User: How can a nanobody grip a patch of beta strands and loops where oily and aromatic side chains lie among charged ones? The target is a gliding motility-associated C-terminal domain-containing protein from Hymenobacter.

Target sequence: MTFSAPVEVRVEPALAIFIPNIFTPNHDGKNDVFELKLQYPRTFQLQVFNRWGREVFNTSTYGDFWTGSGASEGAYYYLCRYSTDCDPAEQTVKGWISLAP

Starting nanobody: DVQLVESGGGLVQAGGSLRVSCAASGRTSDIDDMGWFRQAPGKEREFVAAIDLKPNNKYYADSVKGRFTISRDSAKNTVYLQMNSLKPEDTAVYYCAAFGIFPDRDKDRWKVDFYWGQGTQVTVSS

Predicted structure:
């Protein structure tokens, strides 16, 4: 059994970071935390804000995550600054994360 | 200071369409993102959609994805929410929001300021 040539898979994913858009801190072992995944992280900072602009979580340690403990359901704004070995220039990503039951 | 004015709310039958808009005025250079939240009676205000003003990434709540489209007119500092295939569950006051991201001069961190409009009522009847 043979595959055709893998020429069309030469397009590397541009995505160096994975960011969930929802988490459900209900202790079922699935999506219980807000955790970002990086390939080859060099620097990292994550901040999370509620809809009133109040910072509810921050960390500069890759691998830390936000549990949502004590937070209401709803949308939260995240701001992440990071660099990787593949792209040492600091990148900034931002967006919204839903905290759901 | 930033002021947000919503318009375009109203009554529409289920399955119908409605477009709401939000015009920003004042210190609009301080805005990085704009978006929409909604609040039904007795419920918490929930996220609907947002758009980065640069580079124009769009974000949607799962409950509206595929039915609602957020867009902007940068010349008018205006953001639109096109709402299609409306359901009675979409009935709410729709609030425009704007977000400014600023460096914290004393820390290697960022601050976020949120600005809110007064809301526009959308009612979807069966």
């Amino acid at each position: 059994m043979t595959f055709s040539a893998p020429v069309e898979v030469r397009v590397e994913p541009a995505l160096a970071i994975f960011i969930p858009n929802i988490f459900t801190p209900n202790h079922d072992g699935k999506n219980d935390v807000f955790e970002l995944k990086l390939q080859y992280p060099r620097t990292f900072q994550l901040q999370v804000f509620n809809r009133w602009g109040r910072e509810v979580f921050n960390t500069s340690t890759y691998g830390d995550f936000w549990t949502g403990s004590g937070a209401s359901e709803g949308a939260y704004y995240y701001l992440c600054r990071y660099s990787t070995d593949c792209d040492p220039a600091e990148q900034t990503v931002k967006g919204w994360i839903s905290l759901a039951p | 200071d930033v002021q947000l004015v919503e318009s375009g709310g109203g009554l529409v039958q289920a399955g119908g369409s409605l477009r709401v808009s939000c015009a920003a005025s004042g210190r609009t250079s301080d805005i990085d993102d704009m978006g929409w939240f909604r609040q039904a009676p007795g419920k918490e205000r929930e996220f609907v959609a947002a758009i980065d003003l640069k580079p124009n990434n769009k974000y949607y709540a799962d409950s509206v994805k595929g039915r609602f489209t957020i867009s902007r007119d940068s010349a008018k500092n205006t953001v639109y929410l096109q709402m299609n295939s409306l359901k009675p569950e979409d009935t709410a006051v729709y609030y425009c929001a704007a977000f400014g991201i600023f460096p914290d001069r004393d820390k290697d961190r960022w601050k976020v300021d949120f600005y809110w409009g007064q809301g526009t009522q959308v009612t979807v009847s069966s």

Advisor: It has to cover the oily groups while leaving the charges with partners or water. The target's strands display Phe49, Tyr77, Leu79 and Trp96 near Arg81 and Lys94, and a loop adds Arg51, Trp52 and Glu55. Numbering is sequential along each chain, with no antibody scheme. Every structure here is modeled, so every binding effect is a prediction.

Each mutant carries replacements in the binder and is compared with the template, the best design so far.

User: Briefly, what is the binding consequence of Asp33→Trp with Asp108→Gln?

Advisor: A predicted decline. In the template, CDR1's Asp33 hydrogen-bonds to target Tyr77 and forms a salt bridge with target Lys94, while CDR3's Asp108 makes a backbone hydrogen bond with target Arg81. The mutant has no reliable pose. Crowding or lost charge could be responsible, and neither replacement can be singled out.

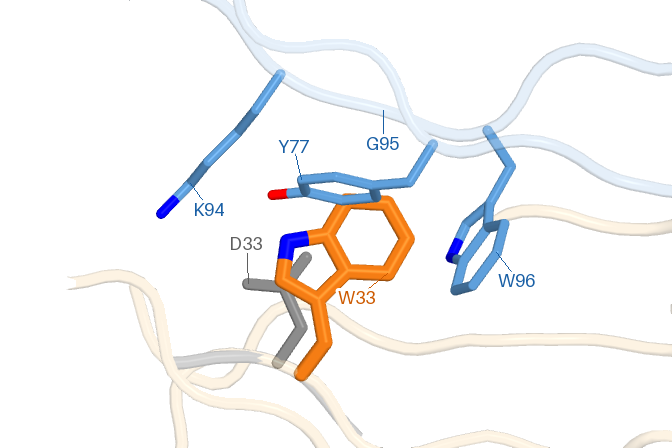
Asp33→Trp, old side chain gray and new orange, with target Tyr77, Lys94 and Trp96 in blue. Here and below, any dashes link polar atoms that lie close in one sampled model; the text follows the consensus of the predictions, so the two can differ.

User: Should I expect Trp110→Phe with Val112→Leu to boost binding?

Advisor: Yes, a boost is predicted, and this mutant becomes the template. Both CDR3 positions keep their target partners: Phe110 lies against Leu79 and Arg81 with a backbone hydrogen bond to Gln47, and Leu112 rests on Phe49 and Tyr77. Binder Phe99 also gains contact with Tyr77. A smaller ring and a longer aliphatic chain may fit this surface better together.

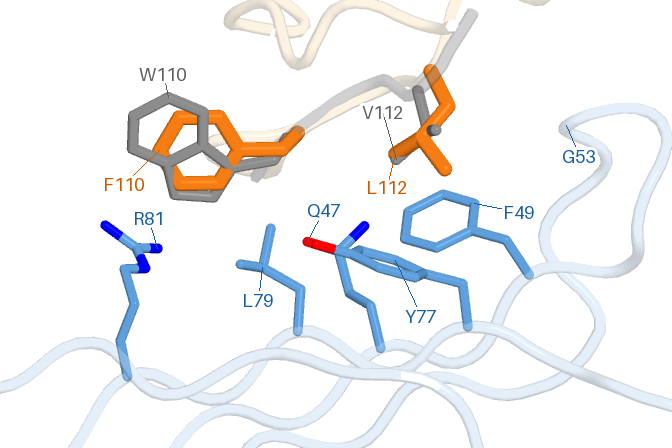
Trp110→Phe and Val112→Leu with target Gln47, Phe49, Tyr77, Leu79 and Arg81.

User: With Ala50→Val, would the binder hold on more firmly?

Advisor: No, far less firmly in the prediction. This CDR2 position touches target Trp96 before and after, so the contacts alone don't explain the loss. Binder Phe37 and Phe47 surround the same ring, and I infer there is little room for more than a methyl group.

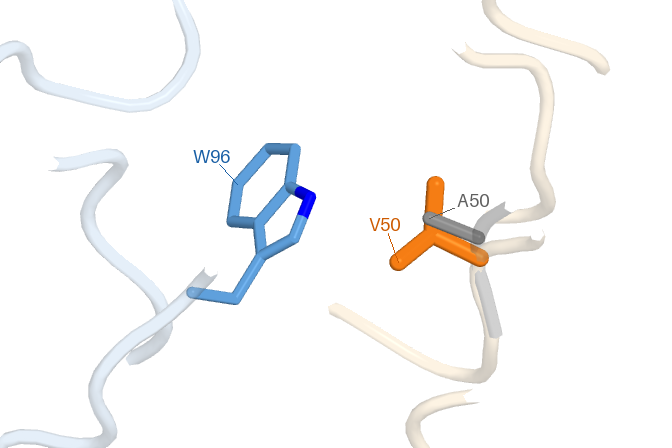
Ala50→Val beside target Trp96.

User: How does Asp108→Thr rank against the template?

Advisor: About level in predicted binding, so the template stays. A backbone hydrogen bond with target Arg81 survives, while one with target Gln45 disappears. In this setting the carboxylate seems to add little.

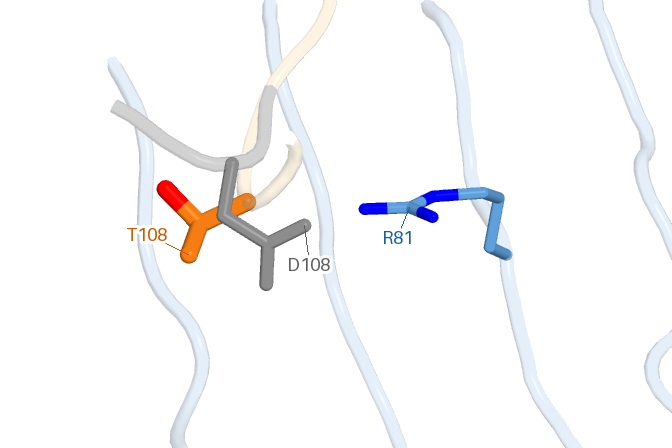
Asp108→Thr beside target Arg81.

User: What follows from Asp33→Thr with Ile101→Val?

Advisor: Weaker predicted binding, so neither is kept. Thr33 only grazes target Tyr77 and Trp96, and target Lys94 loses its salt bridges to both Asp33 and binder Asp52. In CDR3, position 101 trades contact with Lys94 for target Leu79. Stripping the lysine of partners may be the cost, but the two replacements can't be separated.

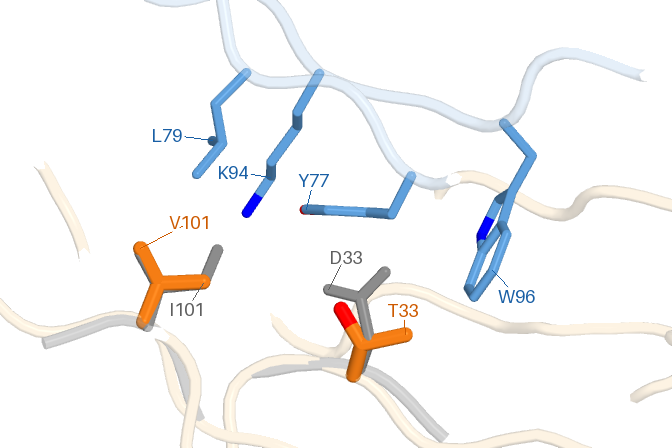
Asp33→Thr and Ile101→Val with target Tyr77, Leu79, Lys94 and Trp96.

User: Is a boost likely from Leu112→Val with Phe114→Glu?

Advisor: No, expect a large decline, and the template stands. Leu112 covers target Phe49 and Tyr77, and CDR3's Phe114 lies across target Arg51, Trp52 and Gly53. The mutant yields no trustworthy pose. Valine is tolerated at 112 in the starting design, so suspicion falls on the charge at 114, though this pair doesn't isolate it.

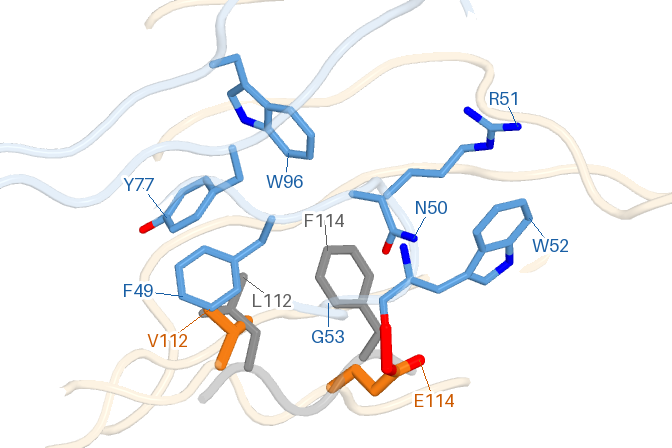
Leu112→Val and Phe114→Glu with target Phe49, Arg51, Trp52, Gly53 and Tyr77.

User: Would Leu112→Asp tighten the hold?

Advisor: No, the predicted hold is far weaker, and leucine stays. No dependable pose emerges. Aspartate is close to leucine in size, but burying it against target Phe49 and Tyr77 would probably strip water from its charge without supplying a counter-charge.

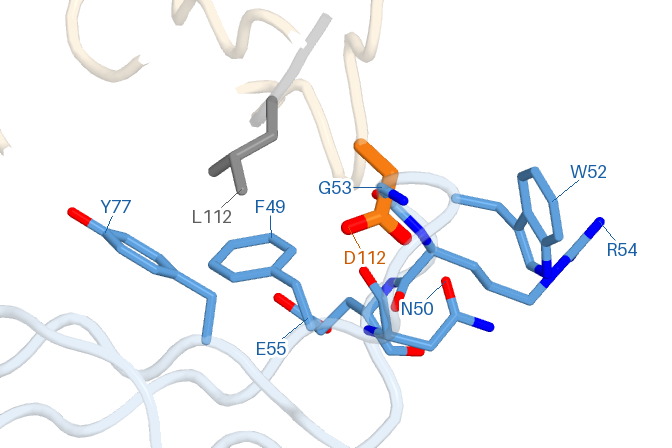
Leu112→Asp laid onto the template's pose, with target Phe49, Gly53 and Tyr77.

User: Where does Phe114→Val stand relative to the template?

Advisor: Above it in predicted binding, and it becomes the new template. Of the target's Arg51, Trp52 and Gly53, valine touches only Trp52. Meanwhile binder Leu112 reaches Gly53 and binder Asp33 gains a hydrogen bond to target Trp96, although binder Phe99 leaves target Tyr77. A compact hydrophobic side chain may let its neighbors settle closer.

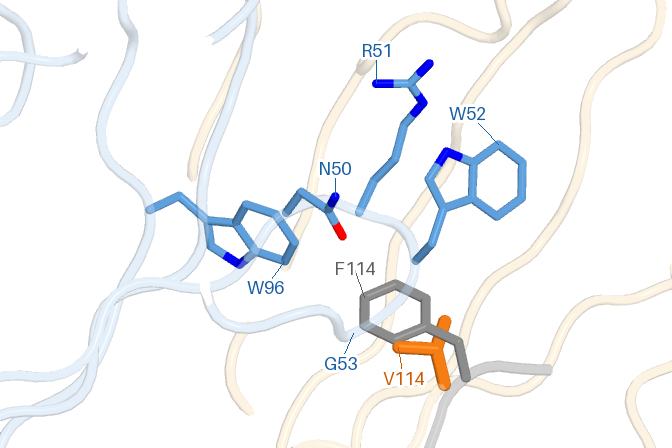
Phe114→Val with target Arg51, Trp52, Gly53 and Trp96.

User: Sum up the effect of Ile101→Tyr with Pro103→Leu.

Advisor: A predicted improvement, and both enter the template. Tyr101 keeps target Leu79 and Lys94 while exchanging Tyr77 for Thr92. Leu103, also in CDR3, just brushes target Arg81, where proline has no steady contact. Binder Phe110 adds packing against target Gln47 and Thr92, and binder Phe99 reaches target Arg51. The broad ring may cover the strands better, or removing proline may relax the loop.

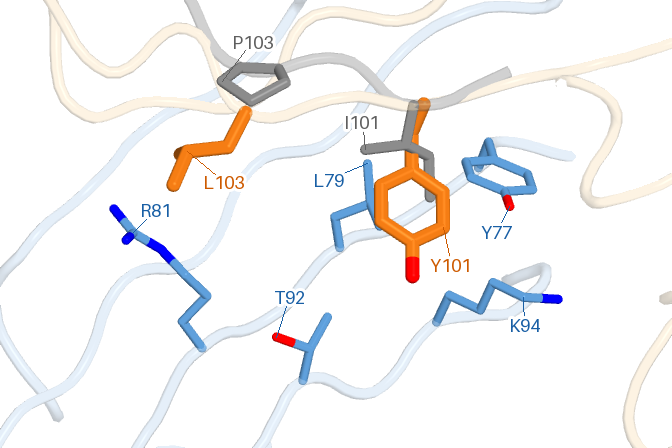
Ile101→Tyr and Pro103→Leu with target Tyr77, Leu79, Arg81, Thr92 and Lys94.

User: Should Asp108→Thr with Val114→Met strengthen binding?

Advisor: No, a large decline is predicted, so both are dropped. Thr108 gives up a backbone hydrogen bond with target Gln45 and the salt bridge Asp108 now makes with target Arg81. Met114 spreads over target Arg51, Trp52 and Gly53, but binder Phe99 and Trp116 lose Arg51, and binder Asp33 loses its bond to target Trp96. Bulk at 114 may again be displacing neighbors, though threonine could also cost more in this template.

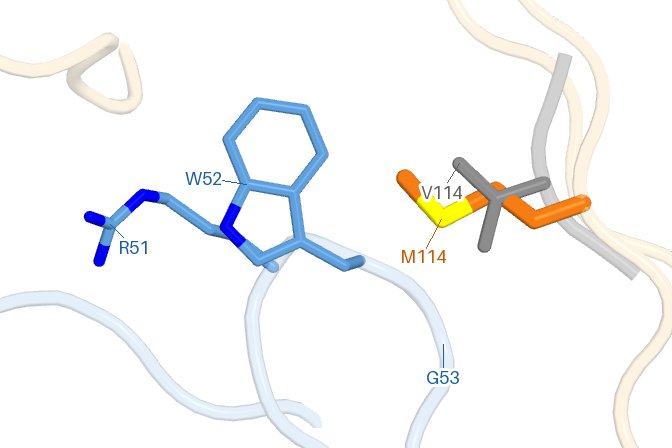
Val114→Met with target Arg51, Trp52 and Gly53.

User: Would the binder grip more firmly with Phe99→Gln?

Advisor: No, the modeled grip is much weaker, and Phe99 remains. This CDR3 ring contacts both Arg51 and Trp96 of the target, whereas glutamine touches Tyr77 instead. Binder Asp33 also loses its bond to Trp96, and binder Leu112 leaves target Gly53. A flexible amide seems a poor substitute for a flat ring against arginine and tryptophan.

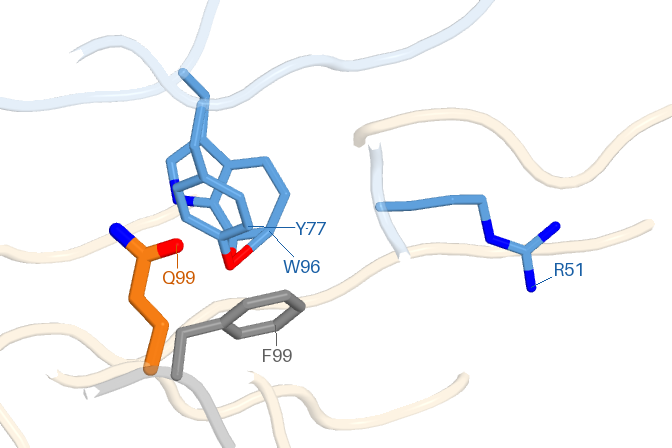
Phe99→Gln with target Arg51, Tyr77 and Trp96.

User: How would you rank Asp33→His with Asp108→Glu?

Advisor: Far below the template in predicted binding, so it is set aside. His33 still hydrogen-bonds to target Tyr77 but loses the Trp96 bond and the Lys94 salt bridge, which binder Asp32 takes over. Glu108 keeps the backbone bonds without the salt bridge to target Arg81, and binder Phe99 leaves target Arg51. The short aspartates may position their charges better, though either replacement could dominate.

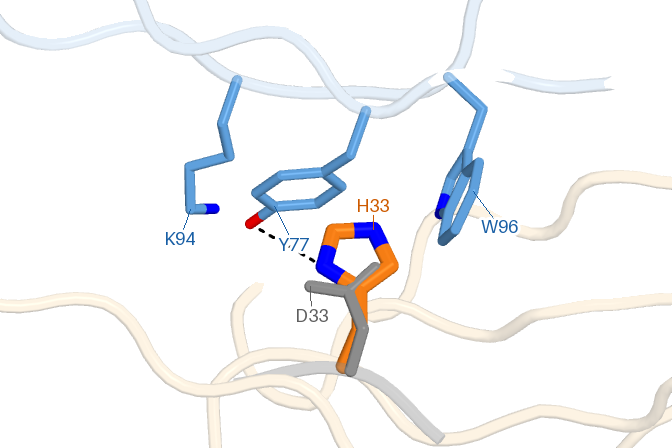
Asp33→His with target Tyr77, Lys94 and Trp96.

User: What is the short verdict on Phe99→Val with Arg109→Leu?

Advisor: A predicted decline, leaving the template unchanged. Val99 keeps target Trp96 but swaps Arg51 for Tyr77. In CDR3, Arg109 pairs with target Glu55 and touches Asn58, whereas leucine turns to target Gln45 and Gln47. Binder Asp108 and Phe110 each lose a contact with those glutamines. The result fits a preference for a ring at 99, without isolating it.

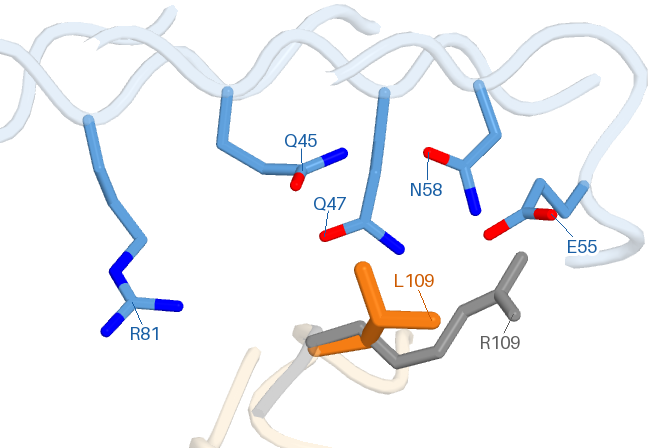
Arg109→Leu with target Gln45, Gln47, Glu55 and Asn58.

User: Can I expect a boost from Asp32→Thr with Phe110→Glu?

Advisor: No, expect a large decline, and neither is retained. Thr32 in CDR1 gains a hydrogen bond to target Tyr77 and rests on Lys94, both of which aspartate only skims. Glu110 keeps the backbone bond to target Gln47 but packs against Leu79 alone, losing the ring's coverage of Gln47, Arg81 and Thr92. The pose shifts too. Lost coverage is a plausible cause, although both replacements may contribute.

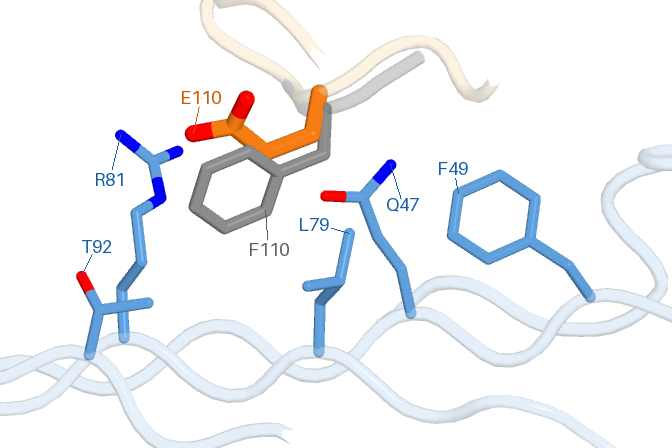
Phe110→Glu with target Gln47, Leu79, Arg81 and Thr92.

User: With Asp52→Glu and Arg109→His, would the hold be firmer?

Advisor: No, about as firm as before in the prediction, so the template stays. Glu52 in CDR2 preserves the salt bridge to target Lys94. His109 loses the one to target Glu55 and makes only glancing contacts. That bridge appears dispensable, perhaps because water competes for it, unless Glu52 is compensating.

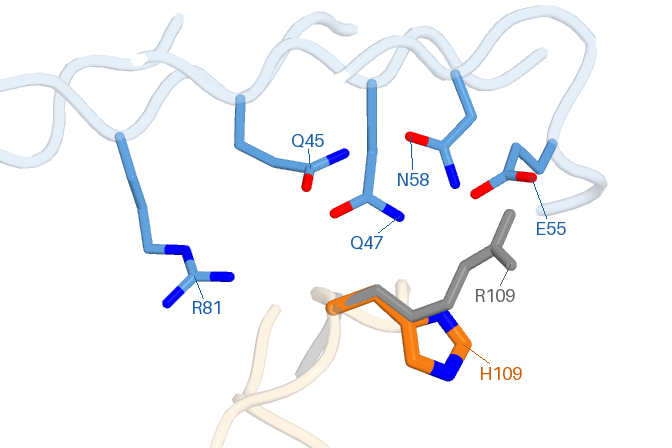
Arg109→His with target Gln47, Glu55, Asn58 and Arg81.

User: Where does Val114→Glu rank?

Advisor: Far below the template in predicted binding, so valine stays. Both side chains touch target Trp52, so the difference is probably chemical. Glutamate puts a charge against the indole ring and forms no salt bridge with nearby target Arg51 to pay for it.

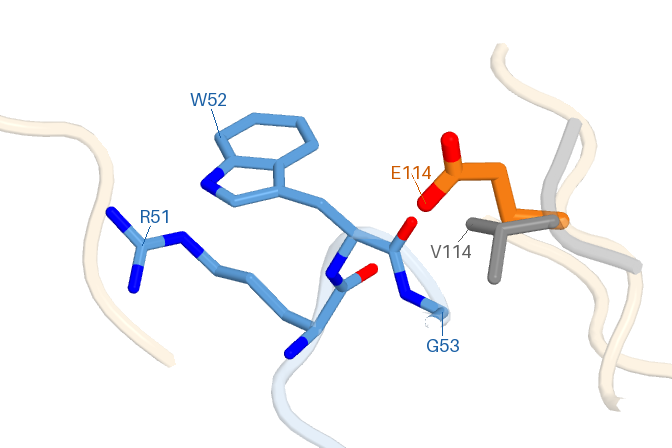
Val114→Glu with target Arg51, Trp52 and Gly53.

User: Briefly, what changes in binding with Asp33→Ser and Phe99→Tyr?

Advisor: Little or nothing is predicted to change, and the template is kept. Ser33 still touches target Tyr77 and hydrogen-bonds to Trp96, but target Lys94 loses both salt bridges, gaining a backbone hydrogen bond with binder Lys54. Tyr99 preserves the ring contacts and adds a hydrogen bond to the backbone of target Arg51. Gains may offset losses, and the Lys94 bridges are evidently not indispensable.

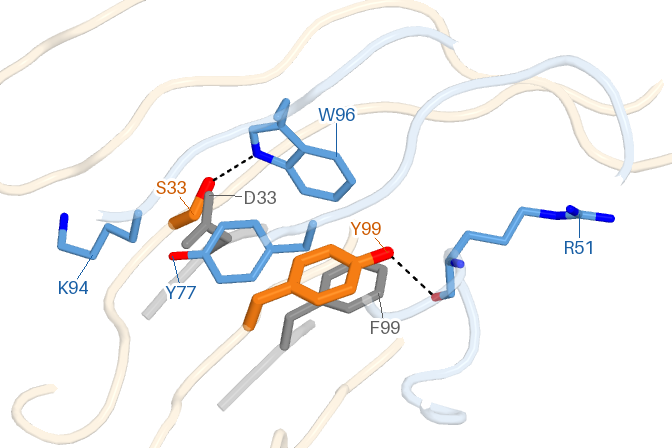
Asp33→Ser and Phe99→Tyr with target Arg51, Tyr77, Lys94 and Trp96.

User: Should I expect Ala50→Leu with Phe110→Asn to help?

Advisor: No, expect a decline, so neither is adopted. Leu50 touches target Trp96, but binder Phe37 and Phe47 lose that ring, which suggests crowding. Asn110 keeps the backbone bond to target Gln47 while its packing shrinks to Leu79. The contacts don't explain why this pair fares less badly than Val50 alone does in an earlier template.

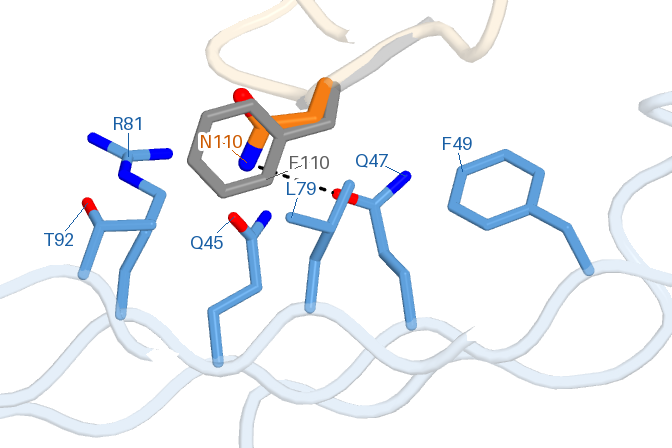
Phe110→Asn with target Gln47, Leu79, Arg81 and Thr92.

User: Which design is best overall?

Advisor: The one carrying Ile101→Tyr, Pro103→Leu, Trp110→Phe, Val112→Leu and Phe114→Val, all in CDR3. It is predicted to bind far better than the start, with a confidently modeled interface.

Final nanobody: DVQLVESGGGLVQAGGSLRVSCAASGRTSDIDDMGWFRQAPGKEREFVAAIDLKPNNKYYADSVKGRFTISRDSAKNTVYLQMNSLKPEDTAVYYCAAFGYFLDRDKDRFKLDVYWGQGTQVTVSS

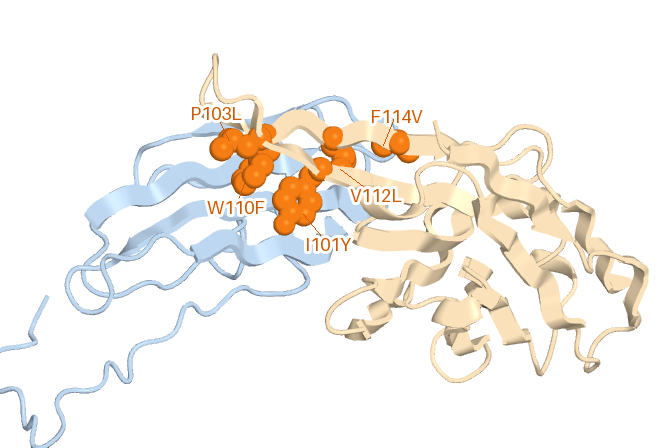
The whole final complex, target pale blue and binder pale orange, with side chains that differ from the start as orange spheres.

User: What does this target want from a binder?

Advisor: The predictions favor well-fitted hydrophobic coverage. Target Trp96 is enclosed by binder Phe37, Phe47, Tyr59, a small Ala50 and an aromatic ring at 99, which also reaches target Arg51. Binder Tyr101 and Phe110 cover the strands around target Leu79 and Thr92, though each is supported only alongside another replacement. Leucine at 112 suits target Phe49 and Tyr77, and compact valine at 114 suits target Trp52.

Around these, the favored design pairs binder Asp33 and Asp52 with target Lys94, Asp108 with target Arg81, and Glu44 with target Arg51. Some salt bridges look negotiable, including that of binder Arg109.

The predictions argue against acids at 112 or 114, a polar amide at 99 and enlarging Ala50. Less certainly, they disfavor bulk at 33, long side chains at 114 and polar ones at 110. They reward a side chain that fits and leaves its neighbors seated over one that simply touches more of the target.